Interviewer: How does a small protein grip a run of strand, where backbone groups want hydrogen bonds and greasy side chains sit among charged ones? That is the problem on this Bacteroidota pectinesterase.

The target: MRKLLFVLGCLITLQVKAQIASSPTELTVGTDGYSNYRTIQEAVNAVRDLSQKQVIIHIKKGIYHEKLVIPSWKTHISLIGDDAANTIITNNDYSGKAYPGGKDAFGKDKFSTYTSYTVFVQGNDFVAKNLTIENTAGRVGQAVALHVEGDRCVIRYCRLLGNQDTL

The starting 89-residue minibinder: KYIEAEGELILRIDIDDSQEALAAMIQTILNMLGLNYPVPPDVELKIDDDGDDYIDVESDGYVYRFVVLDFKKLAPGLYALSFKLKRIN

This is the structural model for those sequences.
């Protein structure tokens, strides 16, 4: 009886205040060991779906080898680089390149101009600032840096690098 | 839709004529921003009150002002265009 009351008393007095944390409105991306994520896509994926709060993703200087997609359910995302010249999102897909693994999600076996993007934005209320977005594909076909389908989007102080064959 | 952009396009494009290259670079930016406007190769720009060249383009019932801030041939087939774009209606 005394041992049971002691154990029950300890369990009752151990109150853990569970706090429901709001979704964060600021995230960091970098390879410095102090950032929330190492890739921009991970930070985008961490934003709750249909966010009505603007979430700022701070991107530290560096080169990010990513094909970045902000789908229609990822809304109110700001990508803010440290500075345009040294915060770089880079990829090298081009129109006519075969998809790795044979086919994309739509059954197409090659990239088109519209799928050669480095950054594709379907989500609304998107902001990009102080970034370089580049496609480094050489003279092999159309090579698109950016495609924005979303509404209420703002691109500021960005450098866009691409390759276009006029034939 | 509402979209605005300000920045620089650096584009490798195999065009020697700077007038044709300018038109192609404007077209490239409009396509990147999801705007549907066929830019003529001989595009004529107006001059705004600040002395900057511009064109107003219509896409899906909205009018967007495209401002040319700077345009340079960096090397044969390589151009840089500094621009602003904003919907005006």
């Amino acid at each position: 009886m005394r041992k049971l009351l002691f154990v029950l008393g300890c369990l009752i007095t151990l109150q853990v205040k569970a706090q429901i944390a709001s979704s964060p409105t600021e995230l960091t991306v970098g390879t410095d060991g102090y950032s929330n994520y190492r890739t921009i896509q991970e930070a985008v994926n961490a934003v709750r779906d249909l966010s009505q709060k603007q979430v700022i993703i701070h991107i530290k200087k560096g080169i990010y080898h990513e094909k970045l997609v902000i789908p229609s359910w990822k809304t109110h995302i700001s990508l803010i680089g440290d500075d345009a010249a040294n915060t770089i999102i880079t990829n090298n897909d081009y129109s006519g390149k075969a998809y790795p693994g044979g086919k994309d999600a739509f059954g197409k076996d090659k990239f088109s101009t519209y799928t050669s993007y480095t950054v594709f934005v379907q989500g609304n209320d998107f902001v990009a600032k102080n970034l370089t977005i580049e496609n480094t594909a050489g003279r092999v076909g159309q090579a698109v840096a950016l495609h924005v389908e979303g509404d209420r989007c703002v691109i500021r102080y960005c450098r866009l690098l691409g390759n276009q064959d006029t034939l | 839709k509402y979209i605005e952009a300000e920045g620089e396009l650096i584009l490798r494009i195999d065009i020697d004529d700077s007038q044709e290259a300018l038109a192609a670079m404007i077209q490239t930016i409009l396509n990147m921003l999801g705007l549907n406007y066929p830019v003529p190769p001989d595009v004529e720009l107006k001059i705004d009150d600040d002395g900057d060249d511009y064109i107003d383009v219509e896409s899906d019932g909205y009018v967007y002002r495209f401002v040319v801030l700077d345009f340079k041939k960096l090397a044969p087939g390589l151009y840089a265009l500094s621009f602003k774009l904003k919907r005006i209606n």

Designer: Its first strand pairs with the target backbone from R152 to Q164, and its first helix adds contacts. Residues numbered above 100 are the target's, and all others the binder's. The structures and binding outcomes are all computational predictions, not experimental measurements.

Interviewer: Y2 packs against R152 and makes backbone hydrogen bonds with D151, R152 and C153. Does Y2->V improve, impair or maintain binding?

Designer: It likely impairs it severely. V2 lies against V148, C153 and I155, while K1 takes over the pairing with R152 and C153. The strand's tip seems to slip out of register.

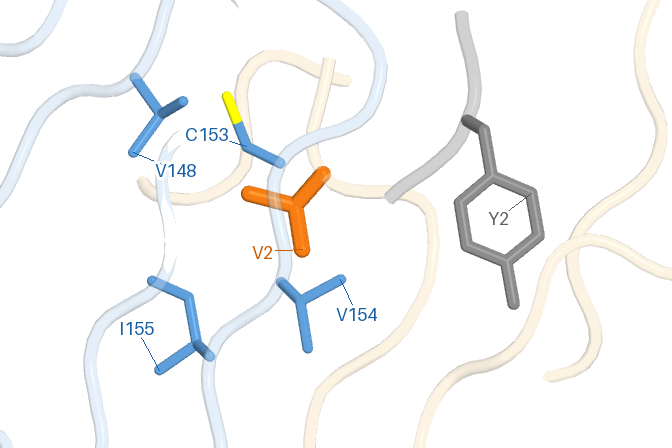
Y2->V near target V148, C153, V154 and I155, with the old binder overlaid on the new pose, the old side chain gray, the new orange and the target blue. These views use one predicted model apiece and draw its polar contacts as dashes; the text follows the consensus of the predictions, so the two can differ.

Interviewer: L9 touches L160, while I10 touches L161 and pairs with L160 and G162. Would ordering L9->V with I10->Q give me a better binder?

Designer: No, a much worse one is predicted. Those contacts persist, though I13 leaves Q164. Polar glutamine may suit L161 poorly, but this design cannot separate the mutations.

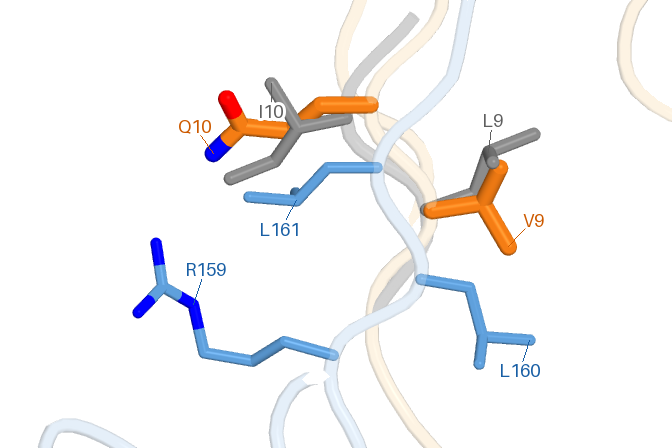
L9->V and I10->Q beside target R159, L160 and L161.

Interviewer: A5 rests against I155. Tighter or looser after A5->K?

Designer: Far looser, the prediction says. No reliable binding arrangement emerges, so I can only infer that a long, charged side chain fits badly against this hydrophobic spot.

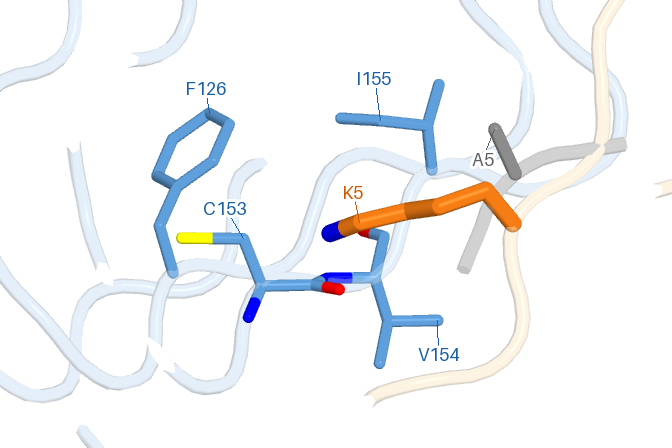
A5->K overlaid on the earlier design's pose, near target F126, C153, V154 and I155.

Interviewer: G7 only grazes C158. How does G7->S affect recognition?

Designer: Predicted recognition improves, and this becomes the parent sequence. S7 packs against C158 and hydrogen-bonds to the backbone of I155 and C158, although E8 loses its salt bridge to R159. The hydroxyl probably satisfies backbone groups that glycine cannot.

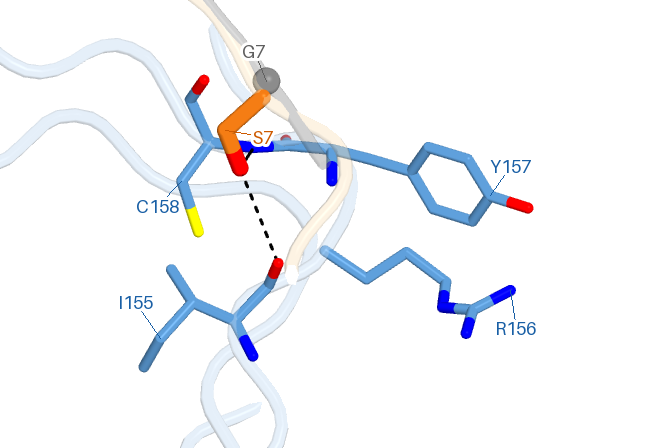
G7->S alongside target I155, R156, Y157 and C158.

Interviewer: I3 contacts V148 and C153. R12 pairs with G162 and Q164 and touches N163 and the similarly charged R139. Is I3->L with R12->K stronger or weaker than the parent sequence?

Designer: Much weaker, as modeled. L3 loses V148, K12 loses R139, and Y2 stops pairing with C153. Leucine's different branching might unsettle the strand's tip, but either mutation could be responsible.

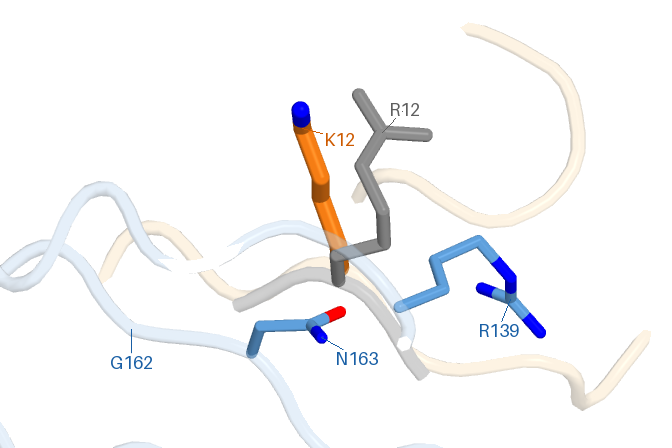
R12->K near target R139, G162 and N163.

Interviewer: K1 touches D151 and hydrogen-bonds to the V148 backbone, while G77 has no lasting target contact. Do K1->R and G77->L push affinity up or down?

Designer: Up, by prediction, so both join the parent sequence. R1 extends its hydrogen bonding to the backbone of E149 and G150 and packs on E149, whereas L77 just brushes R139. Arginine's broad, donor-rich tip plausibly suits this acidic loop, though neither mutation is isolated.

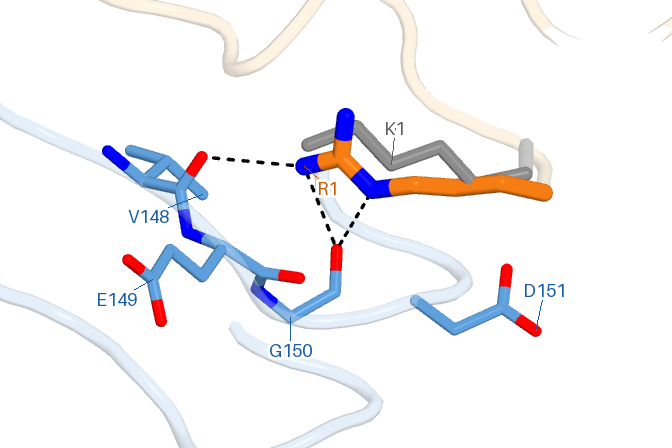
K1->R beside target V148, E149, G150 and D151.

Interviewer: E4 pairs with C153 and I155, touches V154 and forms a salt bridge with R156. N31's backbone bonds to H147. What is your estimate for E4->I with N31->T?

Designer: They likely maintain binding, and are not kept. The backbone bonds survive, but the salt bridge goes, along with packing at positions 3 to 5. A new backbone bond between G34 and V148 may compensate.

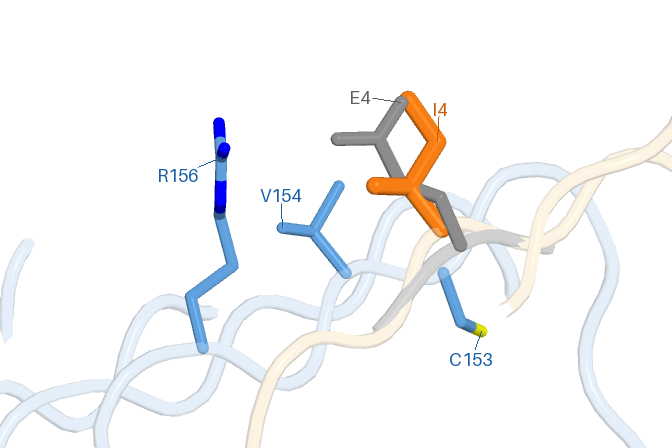
E4->I near target C153, V154 and R156.

Interviewer: S18, in the first helix, makes no persistent target contact. Would S18->E buy me a better binder?

Designer: Yes, a better one is predicted, and it enters the parent sequence. E18 makes no persistent contact either, so the interface doesn't explain the gain. Glutamate might favor the helix.

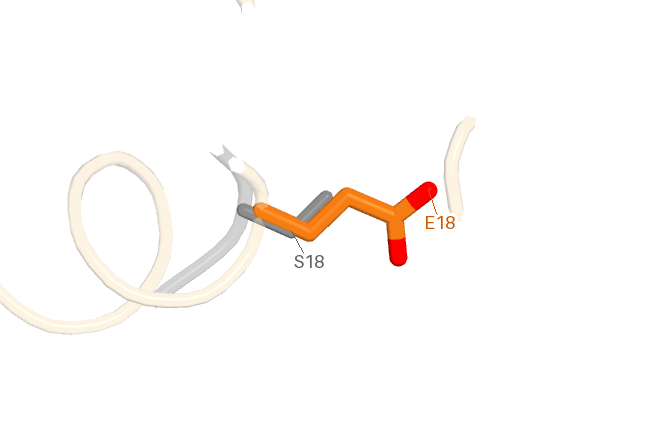
S18->E, with no target residue close enough to draw.

Interviewer: S7 now bonds to the backbone of I155, Y157 and C158 and packs on C158. Tighter or looser with S7->N?

Designer: Neither, really, in the model, so serine stays. N7 keeps those bonds and also touches I155 and R156. Either compact polar group seems adequate.

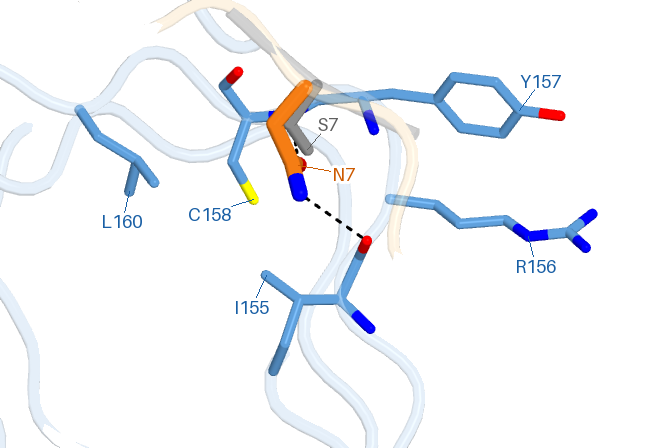
S7->N among target I155, R156, Y157, C158 and L160.

Interviewer: I3 sits against V148 and C153, and L9 against L160. What do I3->V and L9->V do to recognition?

Designer: Predicted recognition is essentially the same, and the parent sequence stands. V3 loses V148, V9 still reaches L160, L11 loses some packing, and E8 regains R159. This casts suspicion on I10->Q in the earlier pair, and suggests that losing V148 alone doesn't explain the I3->L design.

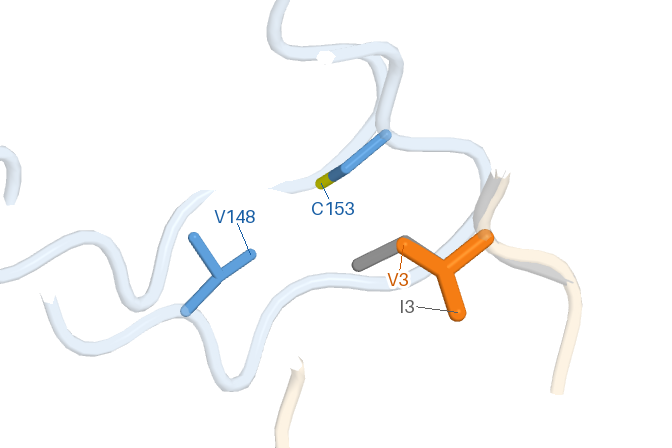
I3->V beside target V148 and C153.

Interviewer: L11 lies along G162, N163 and Q164, and R12 pairs with G162 and Q164, close to R139. Stronger or weaker with L11->Q and R12->S?

Designer: Neither; computed binding is equivalent, so they aren't adopted. Q11 keeps leucine's contacts. S12 retains the pairing, touches R139 without repulsion and hydrogen-bonds to N163, but I13 and N31 lose their contacts. Gains and losses may cancel.

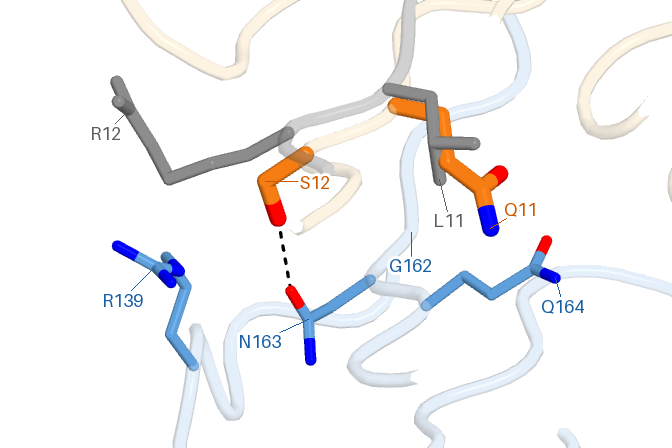
L11->Q and R12->S near target R139, G162, N163 and Q164.

Interviewer: Back to L9, against L160. Does L9->A move affinity up or down?

Designer: Neither direction, the model suggests, and leucine remains. A9 scarcely reaches L160, and L11 and T28 lose Q164. However, M32 now packs on L160, perhaps covering for the missing bulk.

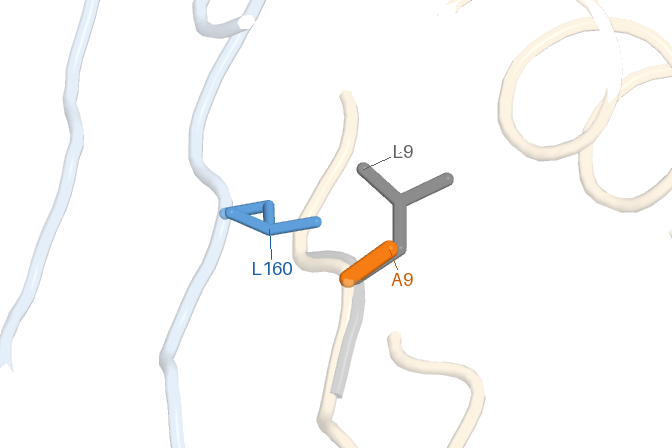
L9->A beside target L160.

Interviewer: Y2 lies on R152, and S7 bonds to the target backbone. Do Y2->Q and S7->Y improve, impair or maintain binding?

Designer: They likely impair it badly. Q2 keeps tyrosine's contacts. Y7 packs on I155, C158 and L160 but loses serine's hydrogen bonds, and A5 leaves I155. I suspect the bulky ring at 7, though losing the ring at 2 could also matter.

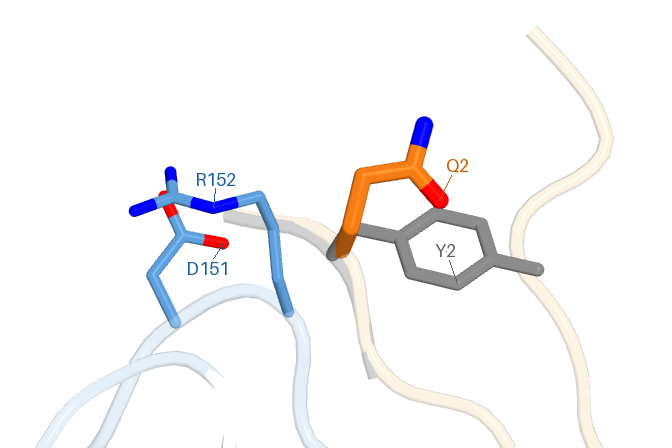
Y2->Q beside target D151 and R152.

Interviewer: Neither P40, in a loop, nor D53, in the third strand, touches the target consistently. Should I order P40->K with D53->E for a better binder?

Designer: No, expect an equivalent one, so the parent sequence holds. Neither new residue engages the target, which probably explains it.

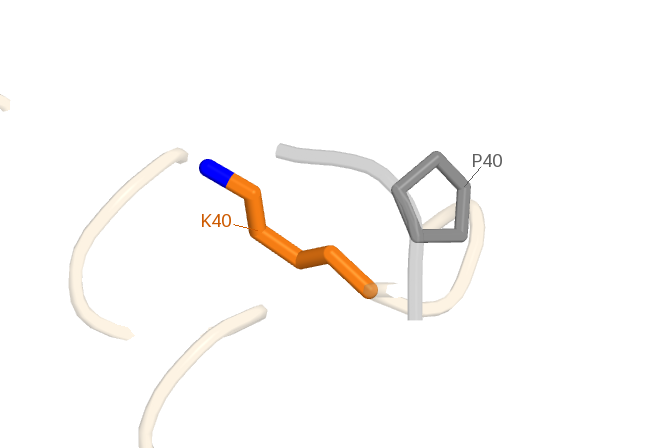
P40->K, with no target residue within drawing range.

Interviewer: Y2 still packs on R152, its backbone bonded to D151, R152 and C153. Tighter or looser after Y2->W?

Designer: Neither, by prediction, so tyrosine stays. W2 preserves those contacts, while D14 gains a salt bridge with R139 and S7 loses its bond to Y157. Either aromatic ring can presumably lie against arginine.

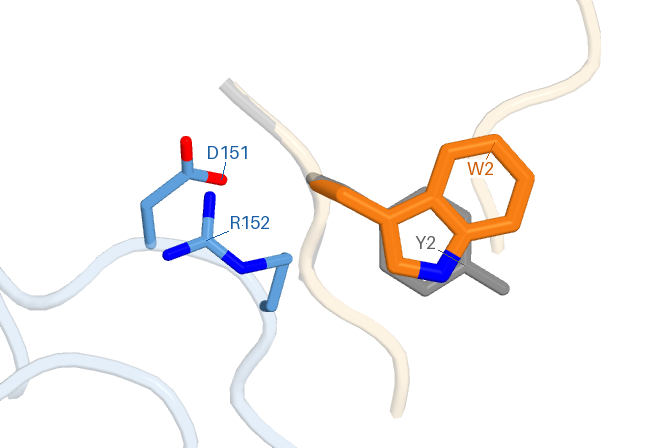
Y2->W beside target D151 and R152.

Interviewer: Which design comes out best?

Designer: The one combining K1->R, G7->S, S18->E and G77->L. Its modeled interface is confident, and its predicted binding is far better than the start's.

Its sequence: RYIEAESELILRIDIDDEQEALAAMIQTILNMLGLNYPVPPDVELKIDDDGDDYIDVESDGYVYRFVVLDFKKLAPLLYALSFKLKRIN

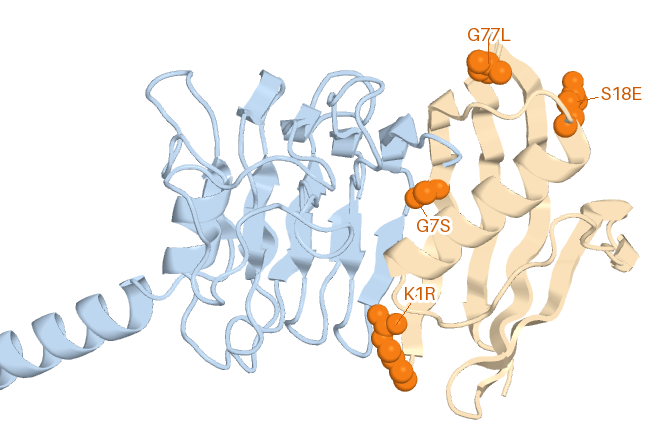
The final complex, target pale blue and binder pale orange, with side chains changed from the start as orange spheres.

Interviewer: So what does this target want?

Designer: The predictions favor a strand paired in register through binder positions 2, 4, 6, 8, 10 and 12, supported by the helix at 28, 31 and 32. They favor an aromatic at 2 against R152, alanine at 5 against I155, and a compact hydrogen-bonding side chain at 7. Glutamate at 18 helps for unclear reasons. Evidence from paired mutations points more tentatively to arginine at 1, isoleucine or valine at 3, and a hydrophobe at 10 against L161. Positions 4, 9 and 11 look tolerant, and 12 accepts serine. The predictions argue against valine at 2 and lysine at 5, and less certainly against tyrosine at 7, glutamine at 10, and combining leucine at 3 with lysine at 12.